# Mutating a minibinder against a DUF6527 family protein

The target is a DUF6527 family protein from Enterobacterales.

Target sequence: MCHILAKILRWLNFTHFDFITKKSKSYPLASEVNDEEIIFVTDSGVQKWACLRCPGQCGAVISLSLNQNRSPKWTLTTDLLNRSTLKPSIHQTNKCGCHFWITKGQVIWCKNGKPQKYN

Starting binder: QEEYYLLGEEFEEVLDIPPEQAENLAAPPQKKDDGTYVSVEFIPVGDRVYLRRITFRIIREDEQ

The predicted pose of the binder on its target:
Amino acid sequence: MCHILAKILRWLNFTHFDFITKKSKSYPLASEVNDEEIIFVTDSGVQKWACLRCPGQCGAVISLSLNQNRSPKWTLTTDLLNRSTLKPSIHQTNKCGCHFWITKGQVIWCKNGKPQKYN
Amino acid sequence: QEEYYLLGEEFEEVLDIPPEQAENLAAPPQKKDDGTYVSVEFIPVGDRVYLRRITFRIIREDEQ
């Protein structure tokens, strides 16, 4: 329901986003991580992972630990339109080299962080 | 505030851990001689458990 409302508001130019967040109790299979979605893995109030496809060219699934007792770790906050903010930035130096922030569901590229090659 | 350079990610199936207990099993990150870190976590997927090994650097802001 909230996903449909967010898409309608985007179509009407009332809001902007690249990703909408969807909750799951279980870690997703790679095929279950759709473009334009962040899978927020949480159960009984325990935040476990945020999974999204790389917004660059490679399409790889990026998994971010939300467990604050571990490293590396991220924080995820979600607004009323199910748009999430992730901190800190995401830097995949071992893959396509993408470096970006997710703020209110929008990809904010760091300097030289957007991959320039097509594959 | 800390940032991470993600240098490597490996998955390996682990056979002798029940999925319901996987999240209780953790190792602290290990710092290597070259300043990189390796951490592991266990991920239950259905009735299987995978070890995820992450290699990374920690980068801190130089603000004063």
């Amino acid at each position: 329901m909230c996903h449909i409302l967010a898409k309608i508001l985007r179509w009407l130019n009332f809001t902007h986003f690249d990703f909408i967040t969807k909750k799951s109790k279980s870690y997703p299979l790679a095929s279950e991580v759709n473009d334009e979605e962040i899978i927020f893995v949480t159960d009984s109030g325990v935040q476990k992972w945020a999974c999204l496809r790389c917004p660059g060219q490679c399409g790889a699934v990026i998994s971010l630990s939300l467990n604050q007792n571990r490293s590396p770790k991220w924080t995820l906050t979600t607004d009323l339109l199910n748009r999430s903010t992730l901190k800190p930035s995401i830097h995949q130096t071992n893959k396509c080299g993408c470096h970006f922030w997710i703020t209110k569901g929008q990809v904010i590229w760091c300097k030289n962080g957007k991959p320039q090659k097509y594959n | 505030q800390e940032e991470y350079y993600l240098l490597g990610e490996e998955f390996e199936e682990v056979l002798d851990i029940p999925p319901e207990q996987a999240e209780n099993l953790a190792a602290p990150p290990q710092k290597k001689d070259d300043g990189t870190y390796v951490s592991v976590e266990f991920i239950p997927v259905g009735d299987r458990v995978y070890l995820r090994r992450i290699t990374f650097r920690i980068i801190r802001e130089d603000e004063q």

All structures and outcomes here are computed predictions about the interface, not measurements.

## Glu41 to Lys and Ile54 to Glu

Binder Glu41 packs against and hydrogen-bonds to target Trp49 and forms a salt bridge with target Arg70, while Ile54 rests on target Pro72. With both mutations, the binder likely ranks far below the starting design, which remains the baseline.

No reliable pose emerges. Charge repulsion from Arg70 and a lost nonpolar partner for Pro72 are both plausible causes.

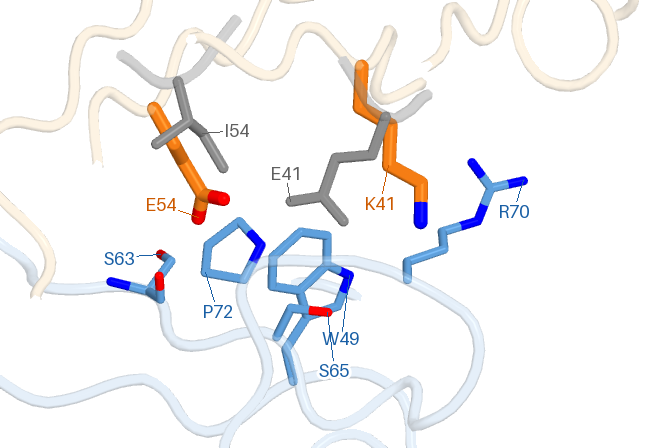
Glu41 to Lys and Ile54 to Glu, with old side chains gray, new ones orange, and target residues including Trp49, Arg70 and Pro72 blue. The close-ups each come from a single predicted structure, whose polar contacts are dashed; the text follows the consensus of the predictions, so the two can differ.

## Glu3 to Leu

Glu3, in the binder's first strand, hydrogen-bonds to target Ser89. Leucine is modeled here, and it appears to impair binding severely.

Leu3 packs against target Pro88 but cannot make that bond. Binder Tyr4 also loses its hydrogen bond to target Lys73, and Leu6 its packing on target His91, so glutamate may help seat the whole strand.

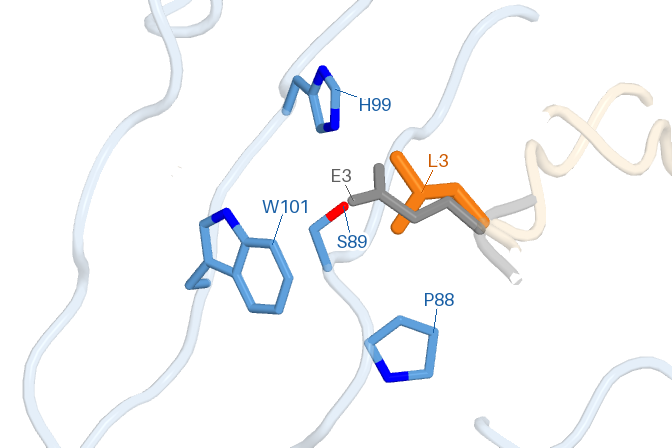
Glu3 to Leu, with target Pro88, Ser89, His99 and Trp101.

## Glu2 to Ile and Ile58 to Thr

Loop residue Glu2 grazes target Pro88, and fourth-strand Ile58 grazes target Ser71. The predicted verdict is essentially unchanged binding, so the baseline stays.

Ile2 remains marginal and Thr58 makes no lasting contact, suggesting that neither side chain carries much of the interface.

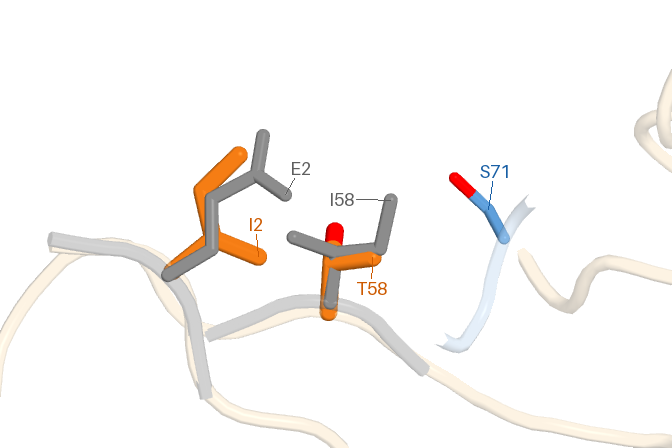
Glu2 to Ile and Ile58 to Thr, with target Ser71.

## Glu9 to Met

First-strand Glu9 forms a salt bridge with target Lys95. The methionine mutant is predicted to underperform the baseline badly.

Met9 lies against target Ser63 instead, and binder Leu6 loses target Gln92. New packing on target Tyr27 and Ser71 apparently cannot make up for the missing charge pair.

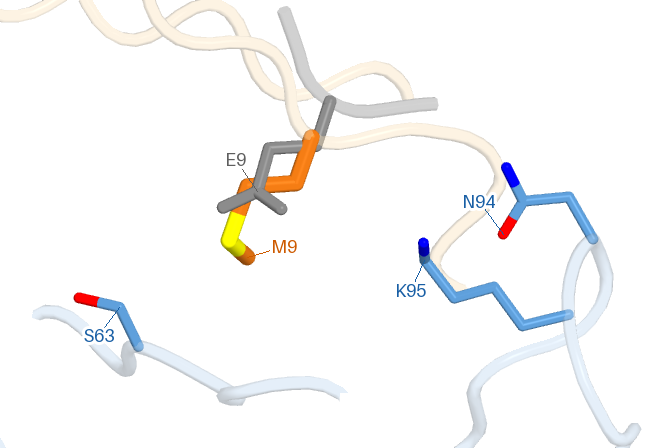
Glu9 to Met, with target Ser63, Asn94 and Lys95.

## Leu6 to Tyr and Glu23 to Gln

Leu6 nestles against target Trp74, His91 and Gln92, while its backbone bonds to His91, Thr93 and Asn94. Loop residue Glu23 pairs with target Lys48. Expected effect on binding: a large impairment.

Tyr6 keeps the backbone bonds and reaches the backbone of target Ser63, but no longer packs against His91. Gln23 only brushes Lys48. The extra bulk, the lost salt bridge or both could be responsible.

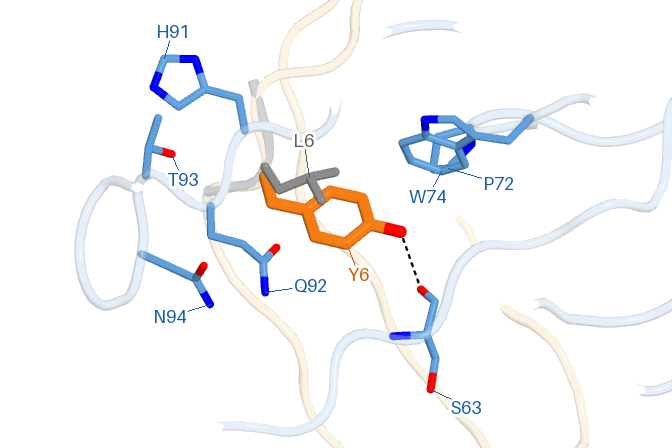
Leu6 to Tyr, with target residues including Ser63, Trp74, His91 and Gln92.

## Tyr5 to Ile

First-strand Tyr5 lies against target His91 and Thr93. With isoleucine, the binder likely ranks above the baseline, and this mutant replaces it.

Ile5 touches only His91. Binder Arg52 shifts its packing from target Ser63 to Trp49, and Glu41 loses its hydrogen bond to that tryptophan. These contacts do not explain the gain, though a beta-branched residue may favor the strand conformation.

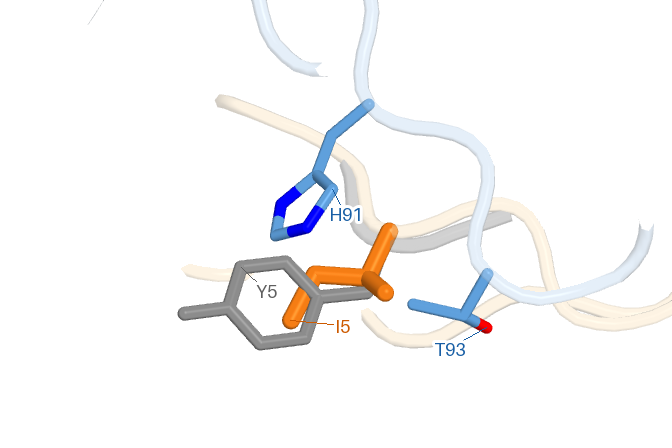
Tyr5 to Ile, with target His91 and Thr93.

## Glu3 to Pro and Val40 to Asn

Glu3 now touches target Pro88 and Trp101 as well as Ser89. Third-strand Val40 bonds through its backbone to target Arg70. As modeled, the pair appears to impair binding greatly.

The mutant has no trustworthy pose. Proline is a reasonable suspect because it disrupts strands and cannot bond to Ser89, but Asn40 may contribute.

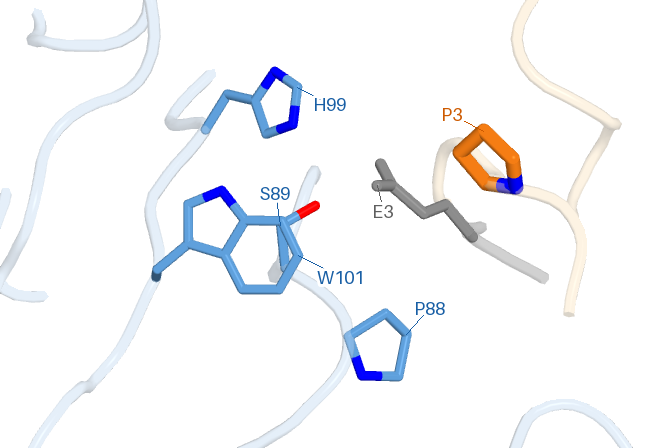
Glu3 to Pro, laid onto the earlier design's pose, with target Pro88, Ser89, His99 and Trp101.

## Tyr4 to Ser and Arg52 to Asp

Tyr4 sits among target Pro72, Lys73, Trp74 and Pro88. Fourth-strand Arg52 touches target Trp49 and bonds to the backbone of target Ser63. The computed verdict is sharply reduced binding.

No dependable placement is found. Serine probably leaves the ring's site empty, while aspartate shortens position 52 and reverses its charge. Their effects cannot be separated.

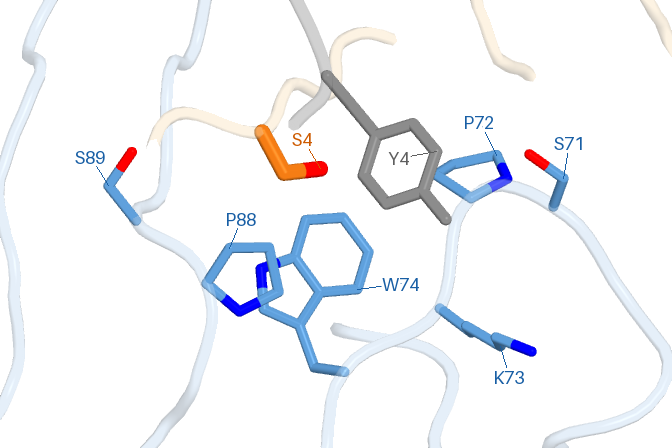
Tyr4 to Ser, with target residues including Pro72, Lys73, Trp74 and Pro88.

## Leu6 to Val, Pro29 to Lys and Glu41 to Leu

Leu6 contacts target Trp74, His91 and Gln92, loop residue Pro29 skims target Ser71, and Glu41 leans on target Trp49. This mutant is predicted to perform like the baseline and is not kept.

Val6 retains the backbone bonds but packs only against Gln92. Lys29 settles on Ser71, and Leu41 stays on Trp49. A smaller residue 6 and an uncharged residue 41 seem tolerable, although gains could be masking losses.

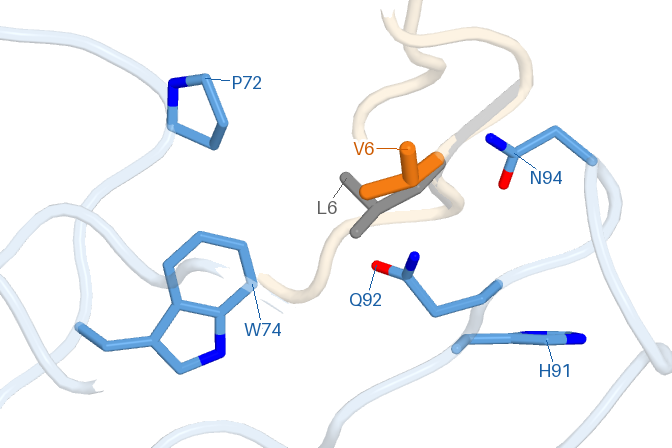
Leu6 to Val, with target residues including Trp74, His91 and Gln92.

## Phe56 to Tyr

Fourth-strand Phe56 covers target Ser71 and Pro72. Predicted effect on binding: probably a wash, so the baseline stands.

Tyr56 keeps that packing and hydrogen-bonds to the backbone and side chain of Ser71. Those bonds may only repay the cost of taking the hydroxyl out of water.

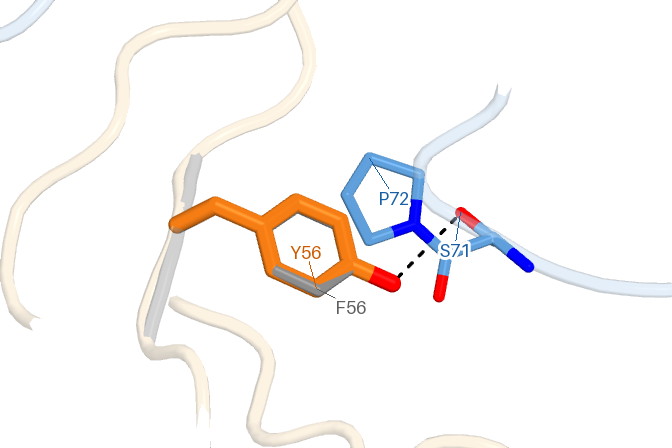
Phe56 to Tyr, with target Ser71 and Pro72.

## Gln1 to Asp, Glu41 to Phe and Arg52 to Leu

Gln1 brushes target Lys87 and Pro88, while Glu41 and Arg52 both contact target Trp49. With these mutations, the binder likely ranks alongside the baseline, which stays.

Phe41 spreads across target Trp49, Ser65 and Arg70. However, Asp1 makes no stable contact, Leu52 gives up the bond to target Ser63, and binder Leu6, Val45 and Ile54 lose some packing. The gains and losses may cancel.

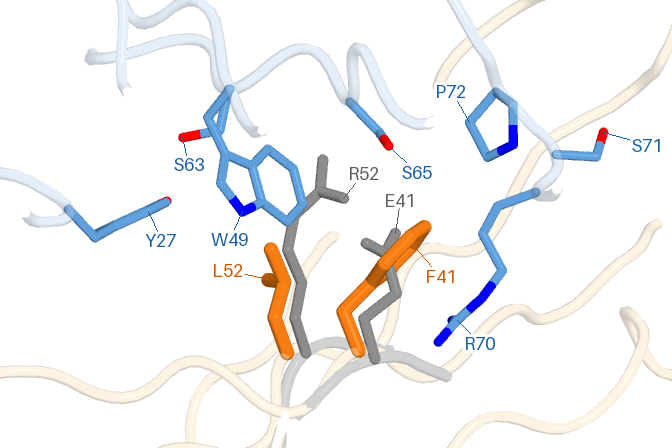
Glu41 to Phe and Arg52 to Leu, with target residues including Trp49, Ser63, Ser65 and Arg70.

## Ala26 to Asn, Glu41 to Phe and Phe56 to Tyr

Loop residue Ala26 touches target Arg70, Glu41 touches target Trp49, and Phe56 covers target Ser71 and Pro72. The modeled combination appears to enhance binding and becomes the baseline.

Asn26 hydrogen-bonds to Arg70 and Tyr56 to Ser71. Phe41 spans target Trp49, Ser65, Arg70 and Pro72, and binder Phe11 gains target Tyr27. All three mutations engage the same target loop and may reinforce one another, since Tyr56 alone makes little difference.

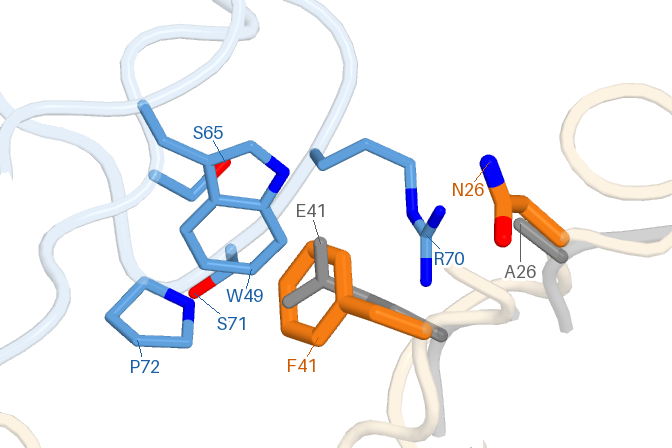
Glu41 to Phe and Ala26 to Asn, with target residues including Trp49, Arg70 and Pro72.

## Tyr50 to Phe

Fourth-strand Tyr50 has no persistent target contact. The predicted verdict is about the same binding, and tyrosine stays.

Phe50 is equally uninvolved, so the hydroxyl seems dispensable. Binder Ile5 picks up target Thr93 without evident benefit.

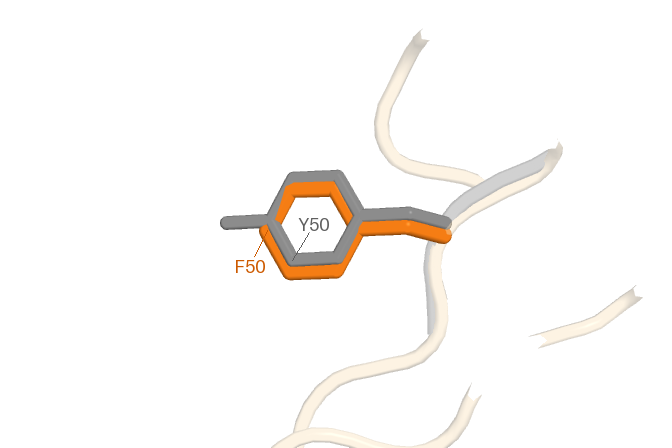
Tyr50 to Phe, with no target residue near enough to draw.

## Gln1 to Tyr and Ile5 to Gln

Gln1 has no regular target partner in this baseline, while Ile5 rests on target His91. The double mutant is predicted to underperform the baseline.

Tyr1 reaches target Trp101, Gln5 keeps His91, and binder Leu6 adds a backbone bond to target Asn94. The contacts therefore do not explain the decline, though glutamine's lower strand preference might.

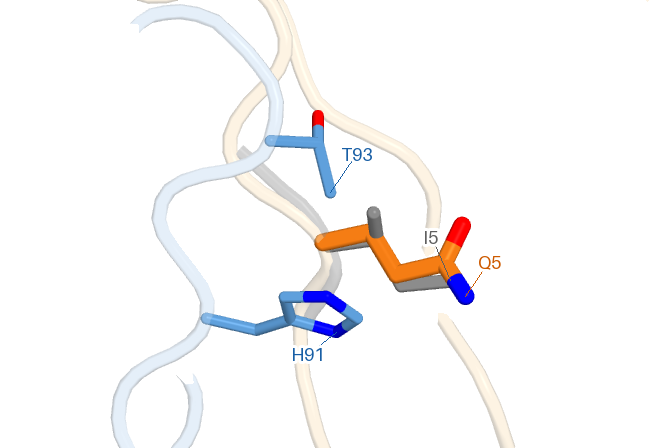
Ile5 to Gln, with target His91 and Thr93.

## Ile5 to His, Val45 to Tyr and Tyr56 to Ile

Ile5 contacts target His91, third-strand Val45 contacts target Tyr27, and Tyr56 holds target Ser71 and Pro72. Expected effect on binding: severe impairment.

With no credible pose, the cause is uncertain. A less stable first strand, crowding at position 45 and the loss of tyrosine's ring and hydroxyl are all candidates.

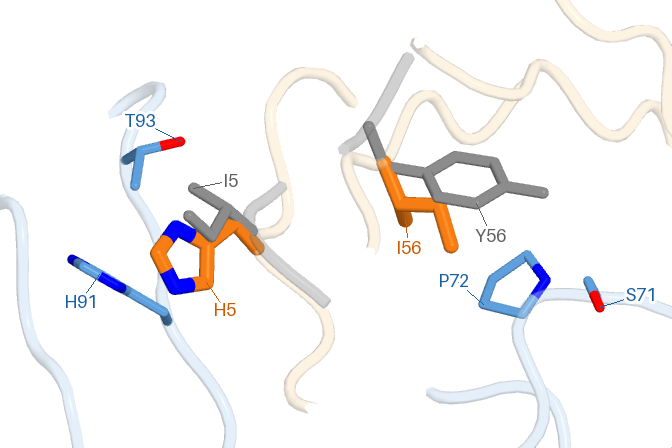
Tyr56 to Ile and Ile5 to His, with target Ser71, Pro72, His91 and Thr93.

## Glu2 to Asp and Gln21 to Val

Both sit in binder loops, where Glu2 grazes target Pro88 and Gln21 makes no lasting target contact. With these mutations, the binder likely ranks above the baseline, and both are carried forward.

Neither new residue gains a contact, but binder Gln1 now packs against target Lys87 and Pro88. The benefit may be indirect and cannot be assigned to either mutation.

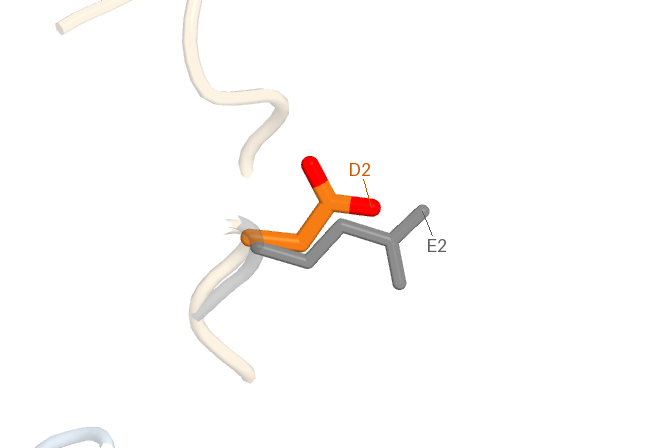
Glu2 to Asp, with no target residue near enough to draw.

## Phe11 to Met and Tyr56 to Trp

First-strand Phe11 meets target Tyr27, while Tyr56 bonds to target Ser71 and rests on Pro72. This pair, as modeled, appears to impair binding.

Met11 keeps Tyr27, and Trp56 packs without the hydrogen bonds. Binder Phe41 and Ile54 lose Pro72, and Gln1 loses target Lys87. The larger ring may displace its neighbors, though Met11 could share the blame.

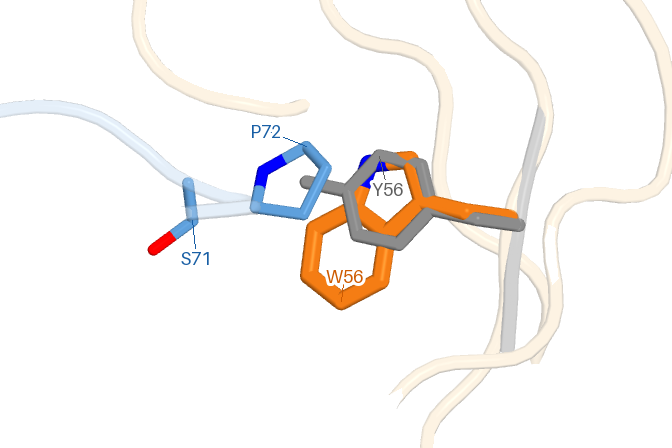
Tyr56 to Trp, with target Ser71 and Pro72.

## Val40 to Phe

Val40 hydrogen-bonds to target Arg70 through its backbone. The computed verdict is roughly unchanged binding, so valine stays.

Phe40 keeps the bond, and binder Leu6 regains packing on target His91. The swap is probably tolerated because the contact uses only the binder's main chain.

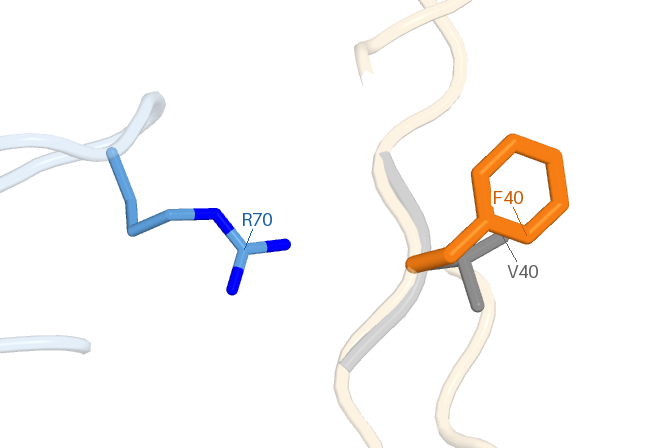
Val40 to Phe, with target Arg70.

## What this target wants from a binder

The best design carries Glu2 to Asp, Tyr5 to Ile, Gln21 to Val, Ala26 to Asn, Glu41 to Phe and Phe56 to Tyr. It is predicted to bind far better than the start, with a confidently modeled interface.

Final binder: QDEYILLGEEFEEVLDIPPEVAENLNAPPQKKDDGTYVSVFFIPVGDRVYLRRITYRIIREDEQ

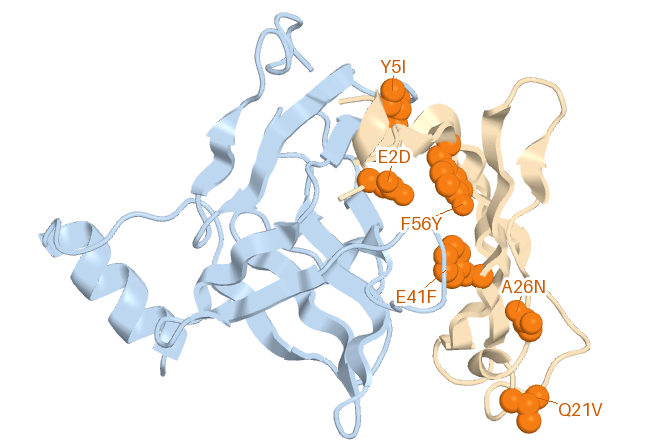
The final complex, with the target pale blue, the binder pale orange and the changed side chains as orange spheres.

The predictions favor a first strand whose backbone pairs with target His91 and Thr93. Along it, they favor Glu3 for target Ser89, Tyr4 against target Pro72 to Trp74, isoleucine at position 5, a modest aliphatic residue at 6, and Glu9 opposite target Lys95.

Elsewhere, the favored design covers target Tyr27, Trp49 and Pro72 with nonpolar Phe11, Phe41, Ile43, Val45 and Ile54. Binder Glu23, Arg52 and Tyr56 add polar contacts to target Lys48, Ser63 and Ser71, respectively. Phe41 and Tyr56 show a predicted benefit only as a set with Asn26.

The predictions argue against replacing the acids at 3 and 9 with nonpolar residues. Less certainly, because these come from combined mutations, they disfavor proline at 3, serine at 4, polar residues at 5, tyrosine at 6, lysine at 41, acids at 52 or 54, and isoleucine or tryptophan at 56.